The target is a VapC family toxin from a Streptomyces type II toxin-antitoxin system.

Target sequence: MGKADAVRPVYLDANCFIDWAQGAETALAVQSWIQAAAQGKVQLLTSTLTLAEARGDGRALDVEERRQRIRKVLLDPCINLVEVTRRVGLIANDITVDRPRIRGADAAHLACAIYAQADVFLTRNFRDFASGDVYKGVKFLLPYTYGGDKLFDVT

Starting binder sequence: MLSEEEMRRLMLIFLSYFQSRARFGFADEEYQERLFRYMLKSLSPEDREAFKKFYREFEKDFEKILASAGSPEFYERWKELIDRVLG

A model of the two together, with the target as the first chain:
């Protein structure tokens, strides 16, 4: 049983889950990854920072209720939360030197992905995370449907 | 242009999203309708028409999937939503 038989880790940034909750443009692509994780096909990662960033539908009448529901999603067993430790902080600091446009929470998210040895980092922020770019073994991609299809391909 | 198999997969992901939202307490018809309308808007005119035809053609297959994965009430609400949006 080699490492090639292990479930491949994919990291989703906070906006992926916010979009999922709001029914925004990437929601169905994100759903395909959550479904794949629930089926044991992928190791779906995010960070404890995502818990801090998780918001419901902005000005919806029941904002607090939606915020609690997003929290339930993030605490589901199929979603793995990487903690922002001292080591993650040091990796994030290196990122800000190597990629000056990637700072703050973005650097911490990428540092979590690096620490957890994610293959892919899914984010809508293509301006700071150039699609197809690789940093320390982690490839940046726009959110796409699990399986590589164009079913919910958004520009 | 999506193939028949790609359209079936799209519908299954769509159904799984509604099921997941219901599981987590997001059983809000307004959000479900908004998402469905957004998805149709994101498809080319040709794919939109194929999606509508495919859904109606395979509706009973989706009924079986929903019955195995969710409650009859969830399926009835979803079916009403789809009819309203497609109609």

All structures and binding outcomes here are computational predictions, and none has been measured.

Round 1. Could Ile13Leu/Arg21Gln/Phe24Tyr, in the binder's first helix, weaken the interaction with the target?

Result: Unlikely; it is predicted to strengthen it greatly, and becomes the running best. Leu13 keeps isoleucine's contacts with target Gln31 and Ser32 and also reaches the hydrophobic Leu28 and Phe152. Tyr24 still lies against target Lys72, Val73 and Asp76, adding contact with Trp20 and a hydrogen bond to Asp76, which its new hydroxyl makes possible. Gln21 stays against target Trp20 but gives up arginine's hydrogen bonds to the target backbone. Fuller packing and the new bond may explain the gain, though no one swap can be credited.

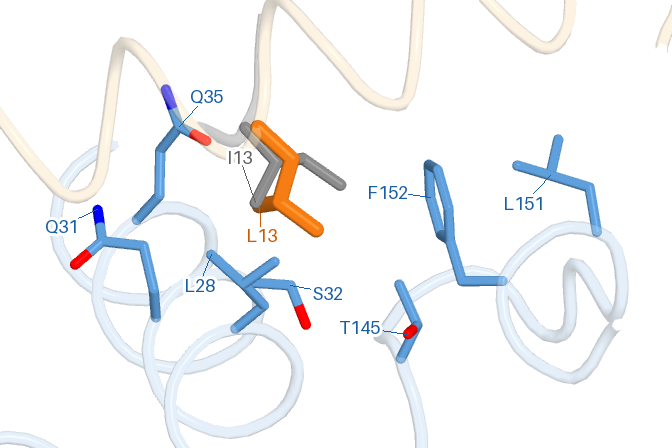
Ile13Leu near target Leu28, Gln31, Ser32 and Phe152, with the old side chain gray, the new one orange and target residues blue. Here and below, any dashes link polar atoms that lie close in one sampled model; the text goes by what most predictions agree on, which may be fewer bonds.

Round 2. Which label fits Ala27Lys/Leu35Ser: beneficial, detrimental or neutral?

Result: Detrimental, by a large predicted margin. Leu35, in the binder's second helix, rests on target Gly23, Ala27 and Leu28, whereas the small, polar serine only grazes Gln22 and Gly23. In the binder's loop, Lys27 forms a backbone hydrogen bond to target Glu65, but the binder shifts and its Phe26 leaves target Trp20 and Ala21. Lost hydrophobic packing is a plausible cause.

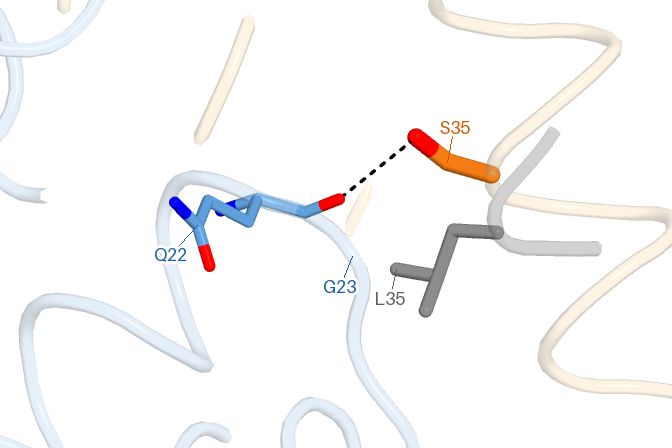
Leu35Ser near target Gln22 and Gly23, with the old binder laid onto the new pose.

Round 3. How does Met39Val compare with the running best in affinity for the target?

Result: It is predicted to outperform it, and is carried forward. Both side chains touch target Leu28 from the second helix, and binder Tyr17 loses a hydrogen bond to the backbone of target Gly23, so the contacts do not explain the gain. Valine may offer similar hydrophobic contact with less flexibility.

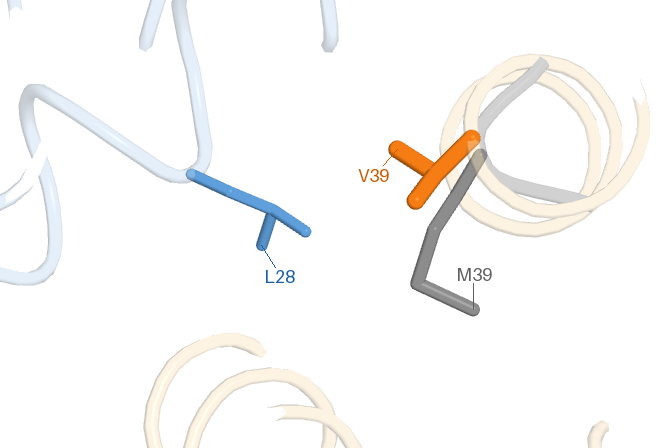
Met39Val beside target Leu28.

Round 4. Could Phe14His weaken the interaction?

Result: Yes, it likely weakens it greatly. Phe14, in the first helix, presses against target Leu28, which histidine hardly reaches. Binder Phe26 also loses contact with target Ala21 and Ile70. Since this swap stands alone, it suggests that a smaller, more polar ring is a poor partner for Leu28.

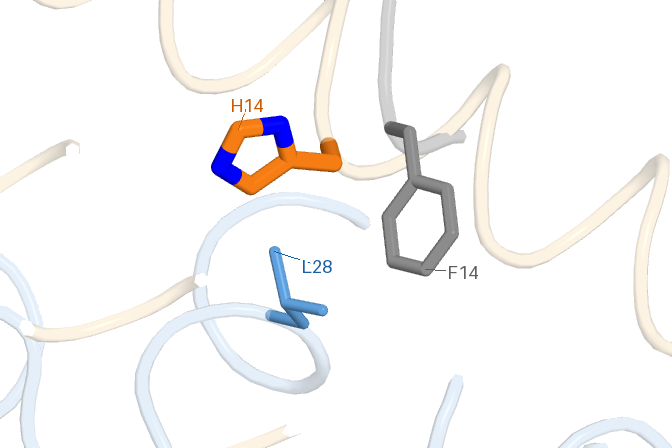
Phe14His beside target Leu28.

Round 5. Is Leu10Met/Leu13Gln beneficial, detrimental or neutral?

Result: Strongly detrimental in the prediction. Met10 keeps leucine's contact with target Phe152 and adds Leu151. Gln13 also touches Phe152 and hydrogen-bonds to the backbone of target Leu28, but no longer nestles against Leu28, Gln31 and Ser32. Binder Phe26 loses packing too. New hydrogen bonds, here and elsewhere, apparently cannot make up for the lost fit.

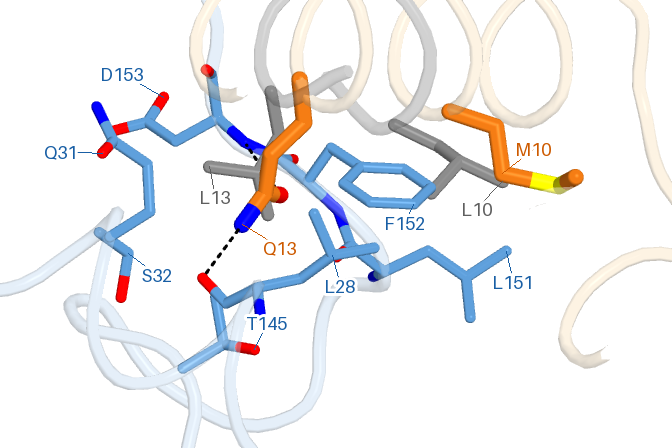
Leu10Met and Leu13Gln near target Leu28, Gln31, Ser32, Leu151 and Phe152.

Round 6. How does the affinity of Glu6Gln/Phe26Glu compare with that of the running best?

Result: It is predicted to be higher, and both swaps are kept. Gln6, in the first helix, touches target Leu151 as glutamate did. In the loop, Phe26 lay against target Trp20, Ala21, Arg69 and Ile70; Glu26 instead makes a backbone hydrogen bond to Arg69 and sits against Glu65, despite their like charges. Binder Ser16, Tyr17 and Gln21 gain hydrogen bonds to target Gln35, Gly23 and Arg69 respectively, while binder Asp28 loses its salt bridge to Arg66. The rearranged polar contacts may help, but the cause is unclear.

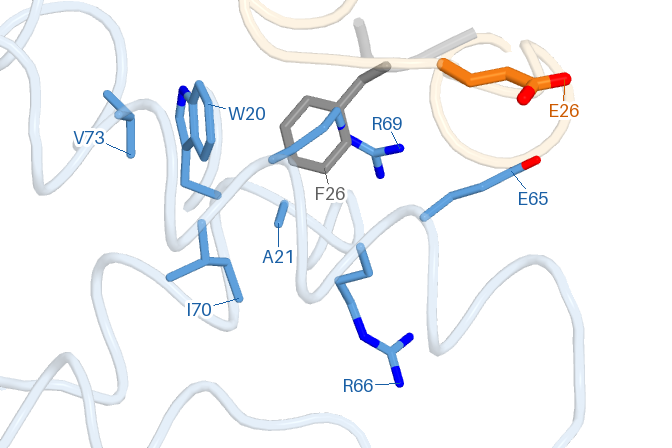
Phe26Glu near target Trp20, Ala21, Glu65, Arg69 and Ile70.

Round 7. Could Leu40Val/Lys64Arg weaken the interaction?

Result: Yes, a large weakening is predicted. These positions, in the binder's second and third helices, make no lasting target contact before or after. Yet binder Phe14 loses target Leu28, Ser16 loses its bond to Gln35, and Ala27 leaves Arg69. The effect is presumably indirect, perhaps through how the binder's helices fit together.

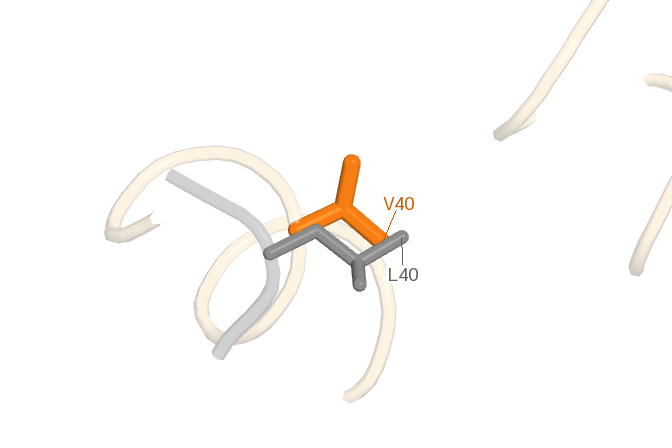
Leu40Val, with no target residue close enough to draw.

Round 8. Which label suits Arg9Ile/Leu10Phe/Leu35Phe: beneficial, detrimental or neutral?

Result: Detrimental, with a large predicted loss and no reliable placement on the target. In the running best, Arg9 forms a salt bridge with target Asp149, Leu10 meets Phe152, and Leu35 covers Gly23 and Leu28. Isoleucine cannot make that bridge, and the phenylalanines may be too bulky for the leucines' places.

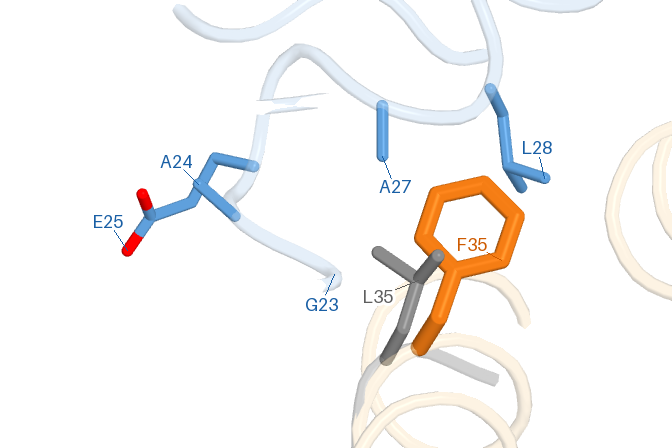
Leu35Phe, laid onto the earlier pose, near target Gly23, Ala27 and Leu28.

Round 9. How does Gln32Ile compare with the running best in affinity?

Result: It is predicted to fall short. Neither side chain holds a contact with the target from this spot in the second helix. Binder Tyr24 loses packing against target Asp76, and binder Ala27 against Arg69, but why these contacts slip is unexplained.

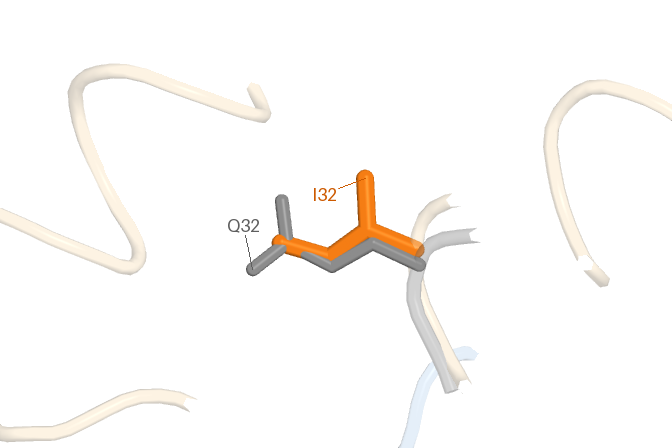
Gln32Ile, with no target residue near enough to show.

Round 10. Could Gln21Arg/Tyr24Ile/Ala27Gly weaken the interaction?

Result: Yes, it likely weakens it severely, and the modelled binding position becomes uncertain. All three original residues touch target Arg69, with Gln21 hydrogen-bonding to it and Tyr24 also bonding to Asp76. Arginine would bring like charge near Arg69, isoleucine lacks tyrosine's ring and hydroxyl, and glycine may loosen the loop. Any of these could contribute.

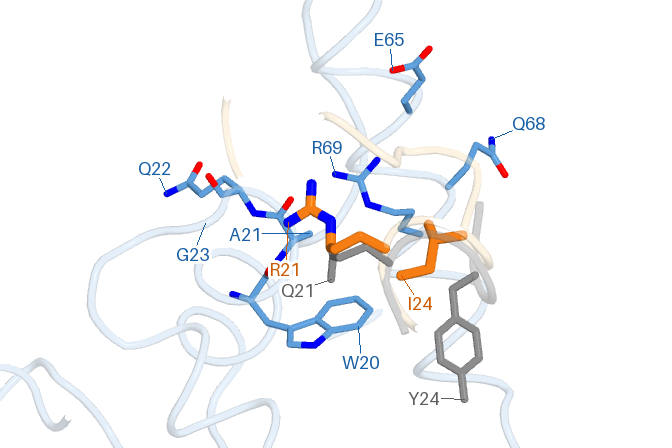
Tyr24Ile and Gln21Arg, laid onto the earlier pose, near target Trp20, Glu65 and Arg69.

Round 11. Is Leu13Glu/Phe14Lys beneficial, detrimental or neutral?

Result: Highly detrimental as computed, with no dependable model of the complex. Both original side chains cover target Leu28. Charged replacements would be costly to shield from water against this hydrophobic surface, a likely reason for the loss.

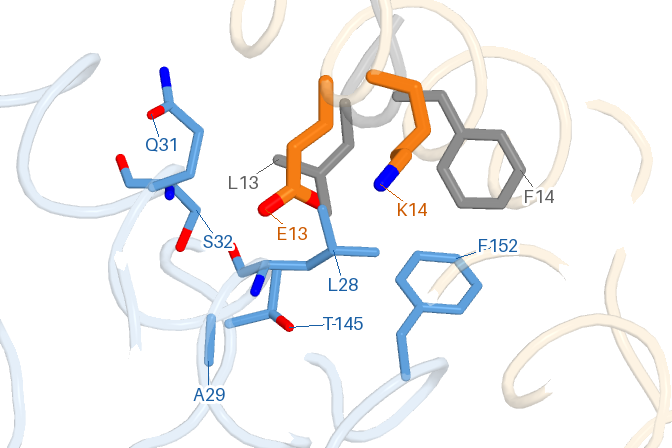
Leu13Glu and Phe14Lys, laid onto the earlier pose, near target Leu28, Gln31 and Ser32.

Round 12. Where does Leu13Val/Tyr17Phe stand in affinity against the running best?

Result: It is predicted to fall far short, and its placement is unreliable. Tyr17, in the first helix, lies against target Trp20, Ala27, Leu28 and Gln31 and hydrogen-bonds to the backbone of Trp20 and Gly23. Phenylalanine keeps the ring but lacks the hydroxyl, while valine has less reach than Leu13 toward target Leu28. Hydrophobic character alone seems insufficient here.

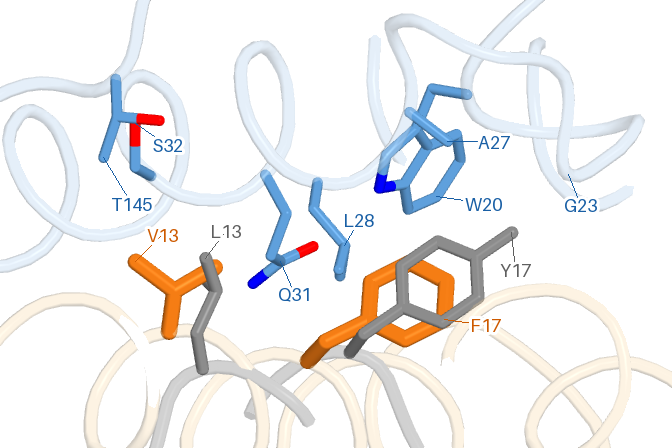
Tyr17Phe and Leu13Val near target Trp20, Gly23, Leu28 and Gln31.

Round 13. Could Leu10Ile/Tyr31Ile/Val39Gly weaken the interaction?

Result: Yes, the predicted weakening is large, and no convincing arrangement emerges. In the running best, Leu10 and Val39 both touch target Phe152, while Tyr31, in the second helix, meets Gln22 and hydrogen-bonds to Arg69. Ile31 cannot supply that side-chain bond, Ile10 changes the shape facing Phe152, and Gly39 removes a side chain and may destabilize the helix.

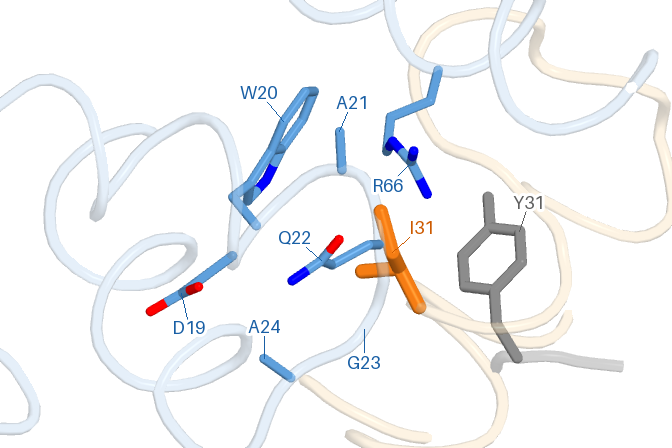
Tyr31Ile, laid onto the earlier pose, near target Trp20, Gln22 and Arg66.

Round 14. Which label describes Leu13Glu/Leu35Met: beneficial, detrimental or neutral?

Result: Detrimental; predicted binding drops steeply and the binder has no well-defined position. Both leucines contact target Leu28. Methionine remains hydrophobic, so the charge at binder position 13 is the likelier cause, in line with round 11, although neither round tests it alone.

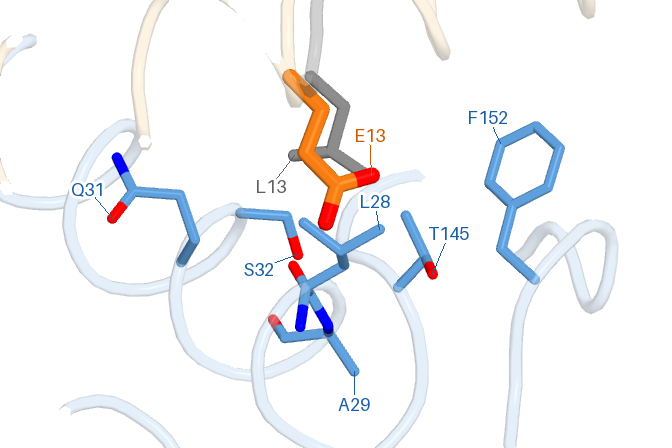
Leu13Glu, laid onto the earlier pose, near target Leu28, Gln31, Ser32 and Phe152.

Round 15. How does Leu13Gln/Tyr24Phe/Gly25Asn compare with the running best in affinity?

Result: It is predicted to be much weaker, with no trustworthy placement. Gln13 again puts a polar group by target Leu28, and Phe24 lacks the hydroxyl to bond with target Asp76. Gly25 only brushes target Arg69, but asparagine might alter the loop's turn. Their separate effects are unknown.

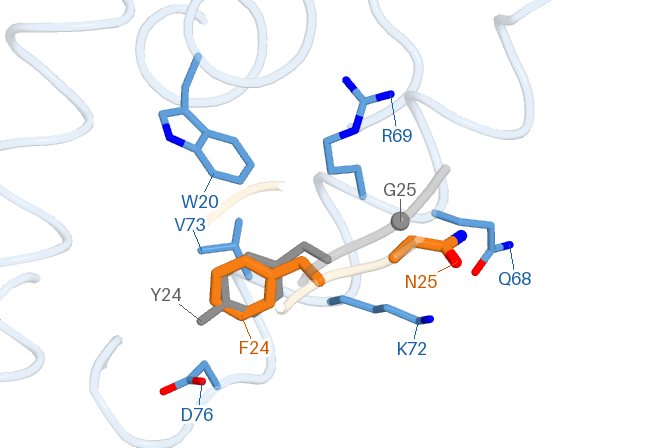
Tyr24Phe and Gly25Asn near target Trp20, Arg69, Lys72 and Asp76.

Round 16. Could Tyr17Ile/Glu26Lys weaken the interaction?

Result: Yes, probably by a wide margin, and the modelled complex is uncertain. Ile17 has neither the ring that lies against target Trp20 nor the hydroxyl that can bond to the target backbone. Lys26 could suit target Glu65 better than glutamate does, but would also bring positive charge near Arg69. Any benefit is apparently outweighed.

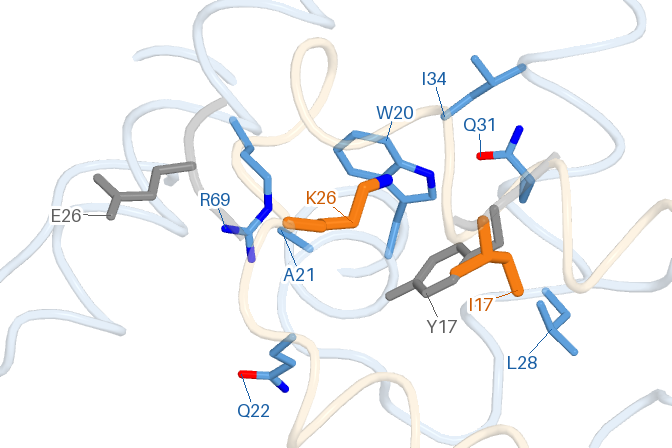
Tyr17Ile and Glu26Lys, laid onto the earlier pose, near target Trp20, Leu28 and Arg69.

Round 17. Is Met1Ser beneficial, detrimental or neutral?

Result: Neutral in the prediction, so the running best stays. The binder's first residue has no persistent target contact in either form, which fits the outcome. Binder Gln21 loses packing against target Arg69, at little apparent cost.

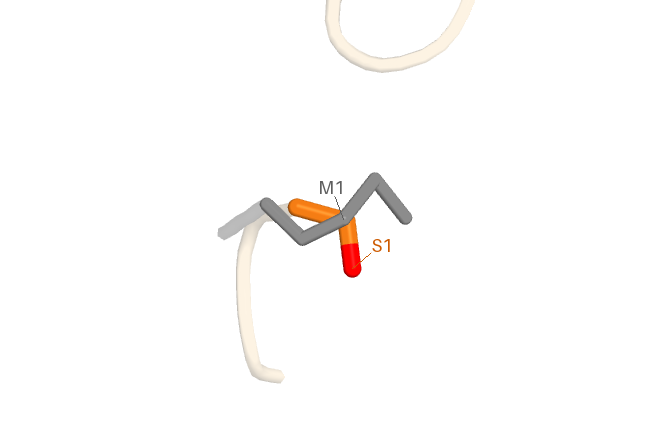
Met1Ser, with no target residue close enough to draw.

The best design overall comes from round 6 and carries Glu6Gln/Ile13Leu/Arg21Gln/Phe24Tyr/Phe26Glu/Met39Val. It is predicted to bind far better than the start, with a confidently modelled interface.

Final binder sequence: MLSEEQMRRLMLLFLSYFQSQARYGEADEEYQERLFRYVLKSLSPEDREAFKKFYREFEKDFEKILASAGSPEFYERWKELIDRVLG

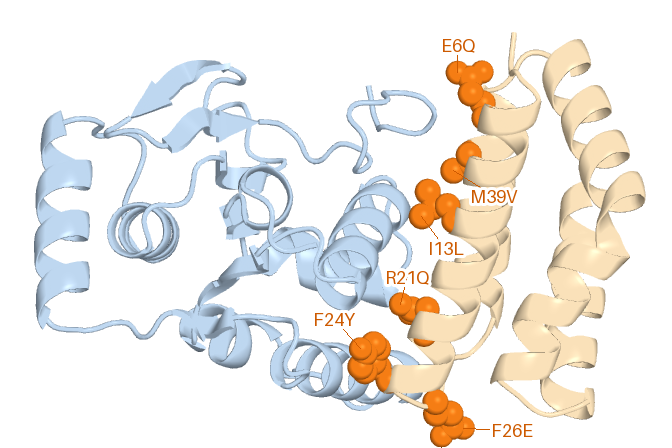
The final complex, with the target pale blue, the binder pale orange and side chains that differ from the start as orange spheres.

For this target, the predictions favor well-fitted hydrophobic side chains: binder Leu13, Phe14 and Leu35 around target Leu28, and binder Leu10 and Val39 against target Phe152. They also favor tyrosines that both pack and hydrogen-bond, with binder Tyr17 bonding to the target backbone at Trp20 and Gly23, Tyr24 to Asp76, and Tyr31 to Arg69. Polar partners complete the modelled interface: binder Gln21 and the backbone of Glu26 meet target Arg69, binder Ser16 and Ser20 bond to target Gln31 and Gln35 between them, and binder Arg9 and Arg23 pair with target Asp149 and Asp76.

The predictions disfavor polar or charged side chains facing target Leu28 and replacement of the interface tyrosines, though most of that evidence comes from combined swaps, with Phe14His the clearest single test. They also favor leaving binder Gln32, Leu40 and Lys64 in place, since swaps that never touch the target can still reduce predicted binding.